Editing a minibinder against YxaF

The target was YxaF, a putative helix-turn-helix transcriptional regulator from Caulobacterales. Its site was a mostly helical surface with an adjoining loop, mixing small, hydrophobic and charged side chains. Every structure and binding effect below was computed, by judging a modelled interface, and none was measured.

Target sequence: MGNSEKSRALALATAERLFRLQGYSATGLAQIIEESGSPKGSFYYLFPDGKTELALQVLERYVASGVAFLSRAGQDNLVDPDHYIHAICDGLAAEMAASQFQLGCIIQNMTIDKVFEVPAVAEKLQSGAAAWESCLSDQLEKRGMDQPSAQSRAKALLAALEGARTLARIQSSTEPFKAVARAFTATAK

Starting binder, 65 residues: MKKYPSPNNPEAKAEILKLISLISSLVLDGIDVDEAIEELREKFREAGMPDEEFEGLKKYLVGPN

A model of the two together, with the target as the first chain:
């Protein structure tokens, strides 16, 4: 990989981290440039339309990272949808704990931010949430759940996982993810 | 289950956040993550995490391979 590809990855990772840590509005381009180590000229060459263009690219990549996680979870059991639900809850809990419960969800942060008024951002937030829901539904269906049930379960599960992330931050605890796993699987009943 | 061990100083905490976000970005772009993963392992090892526990976290961050 070339140096410009690594520099771009570092700039995007820095912006993602700051958006997750402190929100979109609180994160200025100057902070991103300084913390990424990118020269200003190189940064504006990569992101000529400024913070909104950067936000769209970060959001797209954040959504893709979530899809990748949801796709790789639970690969040690391809027949039990409850195993899959436990695997994604365990993975999200592990990430939250590893970040010391400091990294939030960019999708949540942007829905309460003025940037949500930008049509391209609102559209990408909607399609991003839909992509996560579809991935969950596909994984449940592959493990034997009928399509209408998988779609309904995925919608509820996504809402619960986003809520668990918020509560995990507030509580500095992975317990909200355990609660979701218990509520969505037969092993808790 | 349990909280992962956390470093005591704010600089080490900030470095863990940077590494987690960087690893996610590198994985997405197909860029080699070995250096970043080893730095993350060292930060957690200094905080008291056994290597076996770190391998579990690595699996969630980058996948089973």
């Amino acid at each position: 990989m070339g140096n410009s590809e690594k520099s771009r990855a570092l700039a995007l990772a820095t912006a993602e981290r700051l958006f997750r840590l402190q929100g979109y509005s609180a994160t200025g381009l100057a902070q991103i440039i300084e913390e990424s180590g990118s020269p200003k000229g190189s940064f504006y060459y990569l992101f000529p339309d400024g913070k909104t263009e950067l936000a769209l690219q970060v959001l797209e990549r954040y959504v893709a990272s979530g899809v990748a996680f949801l796709s790789r979870a639970g690969q040690d059991n391809l027949v039990d949808p409850d195993h899959y639900i436990h695997a994604i809850c365990d993975g999200l809990a592990a990430e939250m704990a590893a970040s010391q419960f400091q990294l939030g969800c960019i999708i949540q942060n942007m829905t309460i931010d003025k940037v949500f008024e930008v049509p391209a951002v609102a559209e990408k937030l909607q399609s991003g949430a839909a992509a996560w829901e579809s991935c969950l539904s596909d994984q449940l269906e592959k493990r034997g759940m009928d399509q209408p049930s998988a779609q309904s379960r995925a919608k509820a599960l996504l809402a619960a996982l986003e809520g668990a992330r918020t509560l995990a931050r507030i509580q500095s605890s992975t317990e909200p993810f355990k609660a979701v796993a218990r509520a969505f699987t037969a092993t808790a009943k | 289950m349990k909280k992962y061990p956390s470093p005591n100083n704010p600089e080490a905490k900030a470095e863990i956040l940077k590494l987690i976000s960087l690893i996610s970005s590198l994985v997405l772009d197909g860029i080699d993550v070995d250096e970043a993963i080893e730095e993350l392992r060292e930060k957690f090892r200094e905080a008291g995490m056994p290597d076996e526990e770190f391998e579990g976290l690595k699996k969630y961050l980058v996948g089973p391979n």

The binder met the target through its first and third helices, with further contacts from helix 2 and the loops. Each round edited the parent sequence, the best design up to that point.

Round 1. L28R was predicted to impair binding severely. Leu28, in binder helix 1, had rested against the target's Arg61 and Ala64, and the variant gave no reliable bound structure. An arginine beside Arg61 probably brought charge repulsion to a spot suited to a nonpolar group.

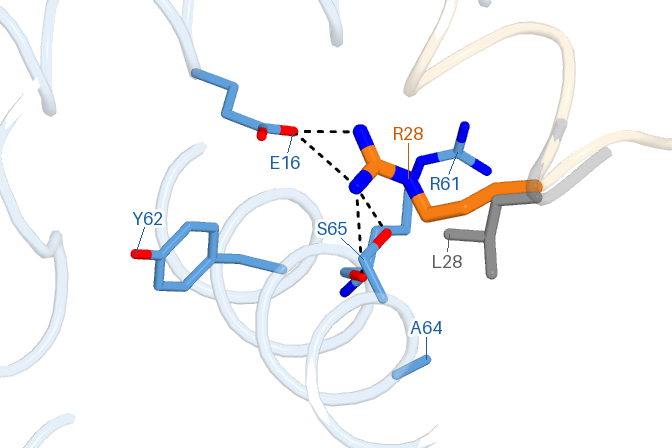
L28R near target Arg61, Ala64 and Ser65, with the old side chain in gray, the new one in orange and target residues in blue. Here and below, any dashes link polar atoms that lie close in one sampled model; some don't hold up in repeat predictions, and the text doesn't count them.

Round 2. K3E/S21E/Y60Q was expected to hurt badly. In the parent, loop residue Lys3 touched target Phe101, Ser21 in helix 1 touched target Arg17, and Tyr60 in helix 3 covered target Asp90, Gly91 and Ala94. The variant could not be placed with confidence. Losing the aromatic ring was a plausible cause, though the edits were not separated.

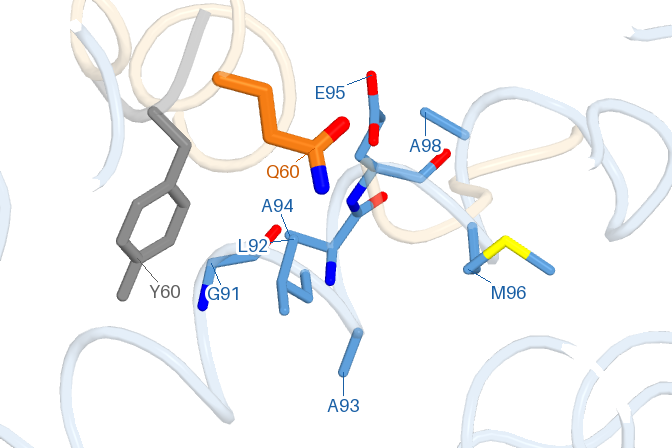
Y60Q, overlaid on the parent's pose, near target Gly91, Ala94 and Glu95.

Round 3. For L28T, the predicted effect was negative. Threonine still reached the target's Arg61 but lost Ala64, suggesting that a shorter, more polar side chain could not cover the same patch as leucine.

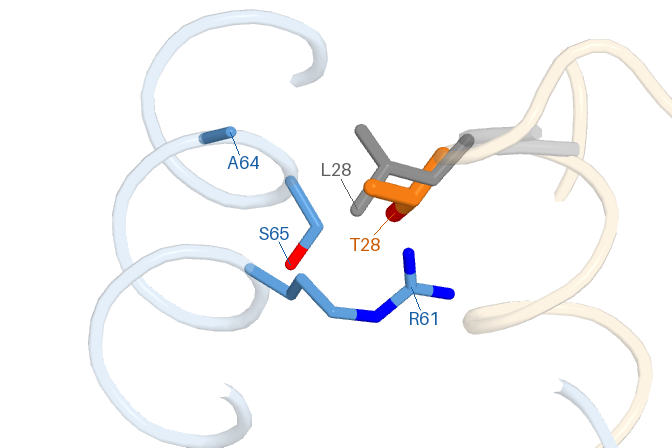
L28T beside target Arg61, Ala64 and Ser65.

Round 4. L17I was predicted to improve binding and entered the parent sequence. This helix 1 residue kept its contacts with the target's Leu21, Ser99, Gln102 and Leu103, and added Arg17. Moving the branch closer to the backbone apparently gave a better fit with little change in size or hydrophobicity.

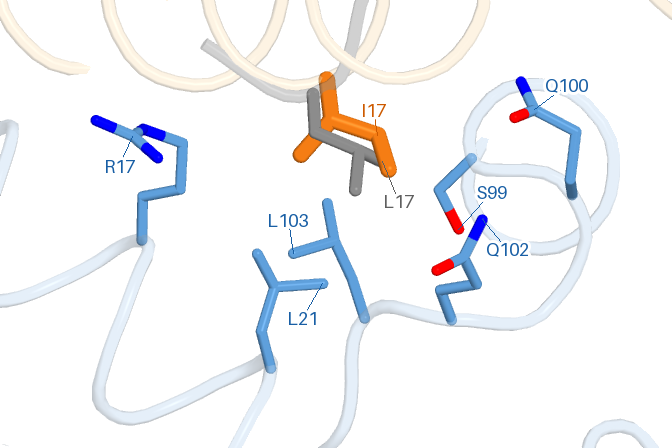
L17I among target Arg17, Leu21, Ser99, Gln102 and Leu103.

Round 5. K18E/I20Y/L57I was predicted to bind far more weakly. Binder Lys18 had lain against target Arg17, while binder Ile20 and Leu57 converged on target Ala98 from helices 1 and 3. No dependable pose emerged. Glutamate might have suited the arginine, but tyrosine may have been too bulky for the close approach to Ala98.

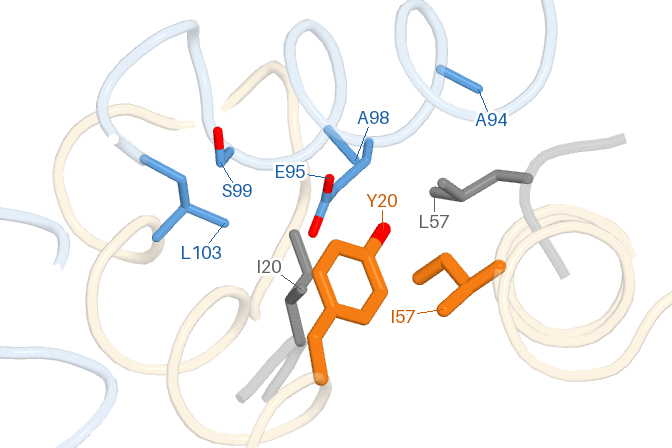
I20Y and L57I near target Ala94, Glu95, Ala98 and Leu103.

Round 6. P7I/E55L/Y60F was expected to help greatly, and all three edits were carried forward. Phe60 gave up the tyrosine's hydrogen bond to target Glu95, kept its contacts with Phe69, Gly91, Glu95 and Arg72, and gained Leu92. A ring without a hydroxyl may have settled better on this largely nonpolar patch. In the binder's opening loop, Ile7 leaned on target Gln100, which proline had only grazed, while position 55 made no lasting contact before or after. Binder Ile20 also reached target Leu103, although several contacts with target Ala94 and Ala98 disappeared. No edit could be credited individually.

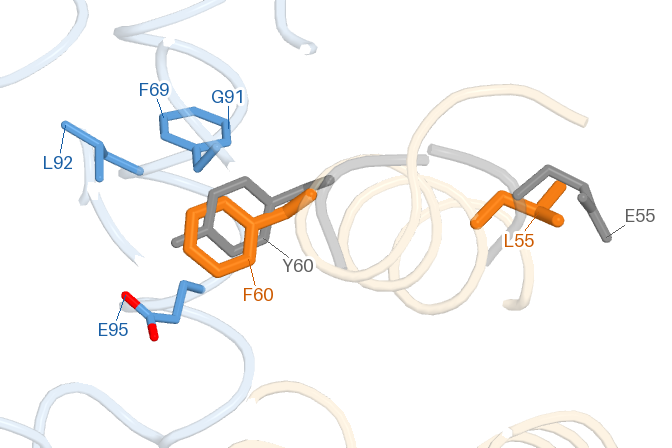
Y60F and E55L, shown with target Phe69, Gly91, Leu92 and Glu95.

Round 7. The predicted effect of I20V/S21D/G30Y was strongly negative. Binder Ile20 had spanned target Ala98 and Leu103, binder Ser21 had touched target Arg17, and loop residue Gly30 had no stable contact. The variant had no trustworthy pose, leaving open whether the shorter valine, the new charge or a stiffer loop was responsible.

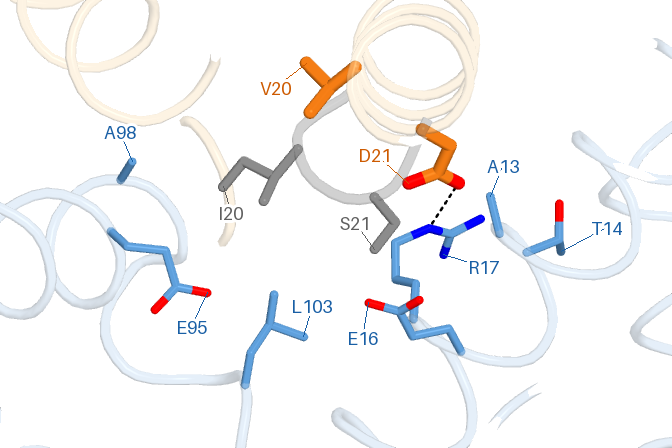
S21D and I20V near target Ala13, Arg17, Ala98 and Leu103.

Round 8. P5S was predicted to impair binding sharply. The backbone of Pro5, in the opening loop, had hydrogen-bonded to target Gln100. Serine made no persistent contact, and binder Ile20 lost target Leu103. Proline's rigidity may have held the loop in a useful shape.

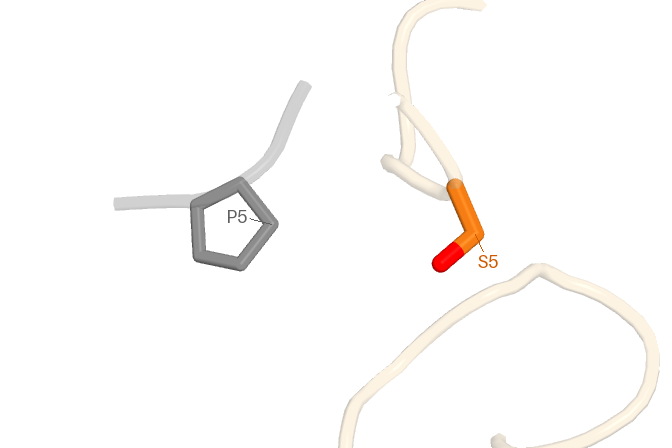
P5S, with the old binder overlaid on the new pose and no target residue near enough to draw.

Round 9. I7T/I20V/S25N was expected to hurt considerably. Asn25, in helix 1, hydrogen-bonded to target Glu16 as well as Arg61, serine's former partner, and touched Ala13. However, Thr7 only brushed target Gln100, Val20 exchanged target Leu103 for Ser99, and binder Ile17 lost target Leu21 and Ser99. The added polar contact apparently did not offset the disturbed packing.

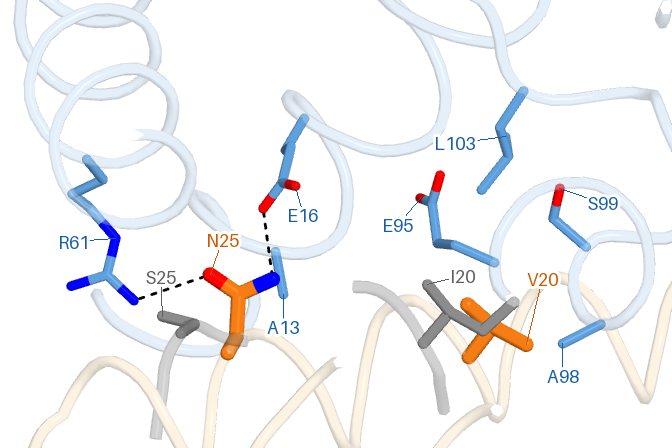
S25N and I20V with target Ala13, Glu16, Arg61, Ala98 and Ser99.

Round 10. S25A/L28N/F60L was predicted to bind much more weakly. Ala25 lost the side-chain hydrogen bond to target Arg61 but touched Ala13. Asn28 left target Ala64 and only skimmed Arg61 and Ser65, echoing round 3. Leu60 traded target Leu92 for Ala94, and binder Ile20 again lost target Leu103. Shrinking both large hydrophobic side chains probably loosened the fit.

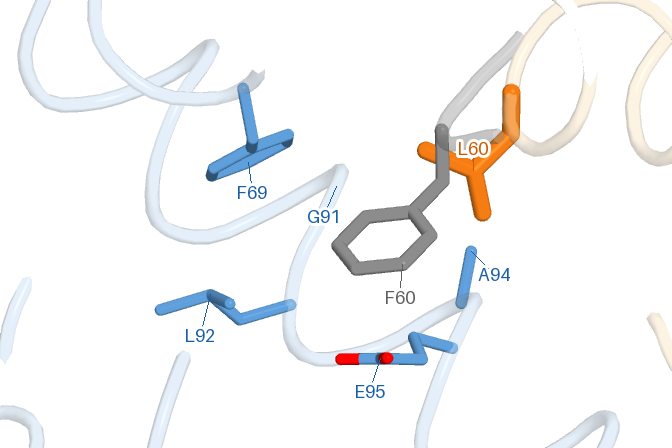
F60L against target Phe69, Gly91, Leu92, Ala94 and Glu95.

Round 11. S24K/S25V/G56A was predicted to bind more tightly and became the parent sequence. Ser24 had scarcely reached target Ser65, whereas Lys24 extended from helix 1 to form a salt bridge with target Glu95, despite the nearby positive charge of Arg20. Val25 exchanged hydrogen bonds to target Arg61 for nonpolar contact with Ala9 and Ala13. Position 56 remained only marginally in touch with target Ala94, though alanine may have steadied helix 3. Any of these could have contributed.

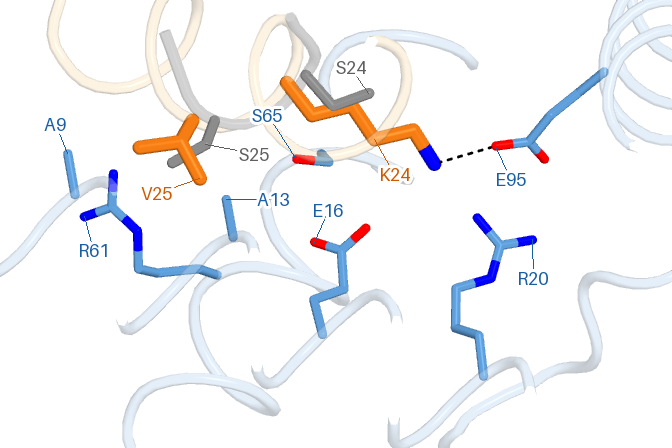
S25V and S24K with target Ala9, Ala13, Arg20, Arg61 and Glu95.

Round 12. For K24R/L57M/L61K, the predicted effect was heavily negative. Arg24 formed salt bridges with target Glu16 and Glu95. Binder Lys61 also paired with Glu95 but lost the backbone hydrogen bond to target Arg72, and both new charges lay near target Arg20. Met57 and Phe60 lost contact with Glu95, and Phe60 also left target Leu92. Crowded positive charge and poorer helix 3 packing may have outweighed the extra salt bridges.

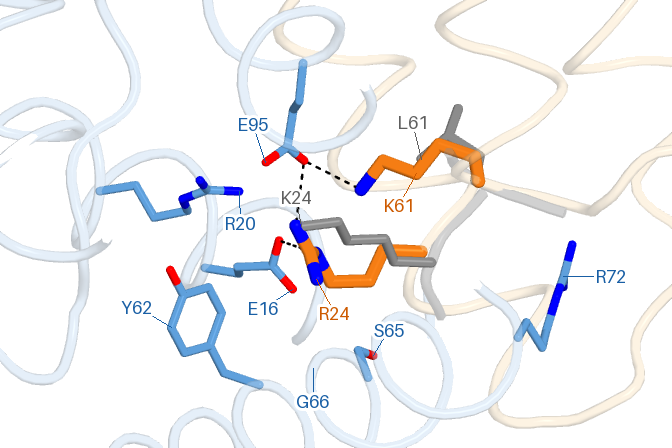
K24R and L61K among target Glu16, Arg20, Arg72 and Glu95.

Round 13. I16V/I20V/K59S was expected to hurt substantially. In the parent, binder Ile16 met target Ala98, binder Ile20 met target Glu95 and Leu103, and binder Lys59 was at the fringe of target Arg72. The variant's placement was too uncertain to read. Shortening both isoleucines on one face of helix 1 plausibly left a gap.

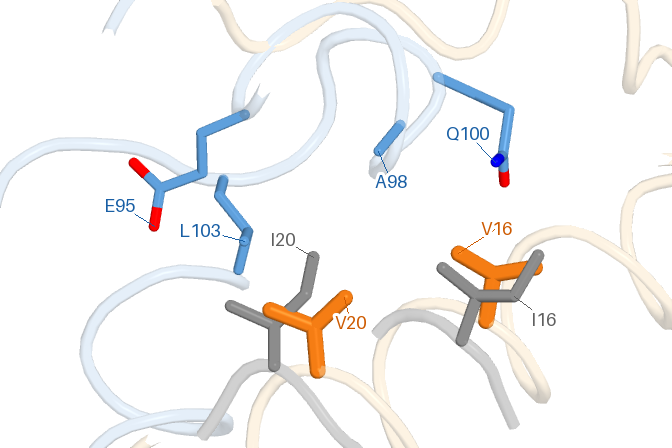
I20V and I16V, overlaid on the parent's pose, near target Glu95, Ala98 and Leu103.

Round 14. I20L was predicted to impair binding markedly. Leucine contacted target Ala98 and Ser99 in place of Glu95 and Leu103. Binder Ile16, Ser21 and Leu57 lost their contacts with target Ala98, Ala13 and Glu95, respectively, while binder Tyr4 gained some. Since leucine and isoleucine are isomers, this single edit pointed to shape as the requirement.

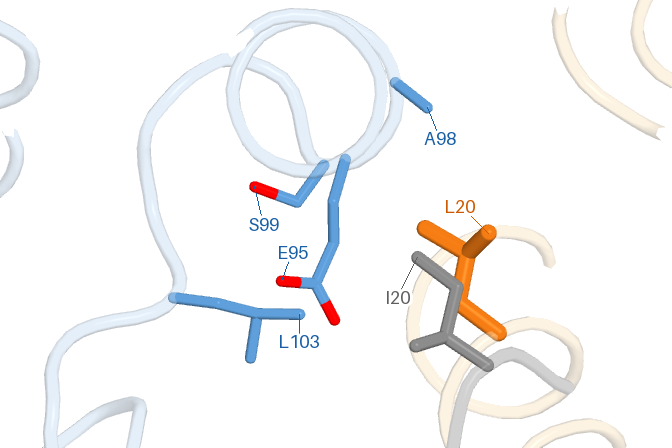
I20L beside target Glu95, Ala98, Ser99 and Leu103.

Round 15. K24F/I31F/F44Y was predicted to bind far more weakly. Phe24 lay against target Ser65 and could not make the Glu95 salt bridge, and binder Leu57 also lost Glu95. Loop position 31 still touched target Met1, and position 44 in helix 2 remained peripheral to target Ala98. The missing charge pair was a likely contributor, though it was not tested alone.

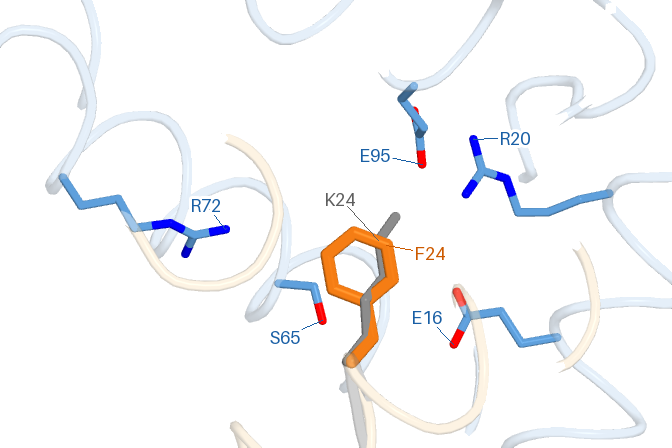
K24F near target Arg20, Ser65 and Glu95.

The best design came from round 11 and carried P7I/L17I/S24K/S25V/E55L/G56A/Y60F. It had a confidently modelled interface and was predicted to bind much more tightly than the starting binder.

Final binder: MKKYPSINNPEAKAEIIKLISLIKVLVLDGIDVDEAIEELREKFREAGMPDEEFLALKKFLVGPN

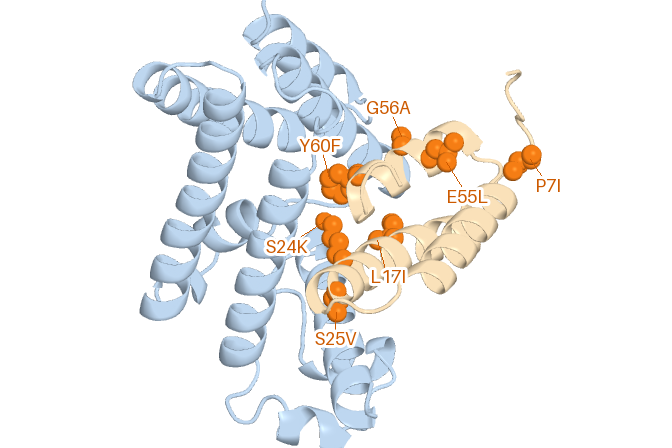
The final complex, with the target in pale blue, the binder in pale orange and side chains that differ from the start as orange spheres.

Overall, the predictions favored closely fitted hydrophobic side chains along binder helix 1: Ile17 against target Leu21 and the Ser99 to Leu103 stretch, Ile20 against target Glu95 and Leu103, and Leu28 against target Arg61 and Ala64. Single edits supported these choices, along with Pro5 in the loop. Grouped edits suggested Phe60 over target Phe69 and Leu92, Val25 against target Ala9 and Ala13, and Lys24 paired with target Glu95. The binder's Asp29 salt bridge to target Arg61 and its backbone hydrogen bonds to target Arg72 were present at both start and finish. The predictions disfavored polar or charged residues at binder position 28 and, with less certain attribution for the grouped edits, any replacement tried at position 20, loss of the ring at 60, and additional positive charge near target Arg20.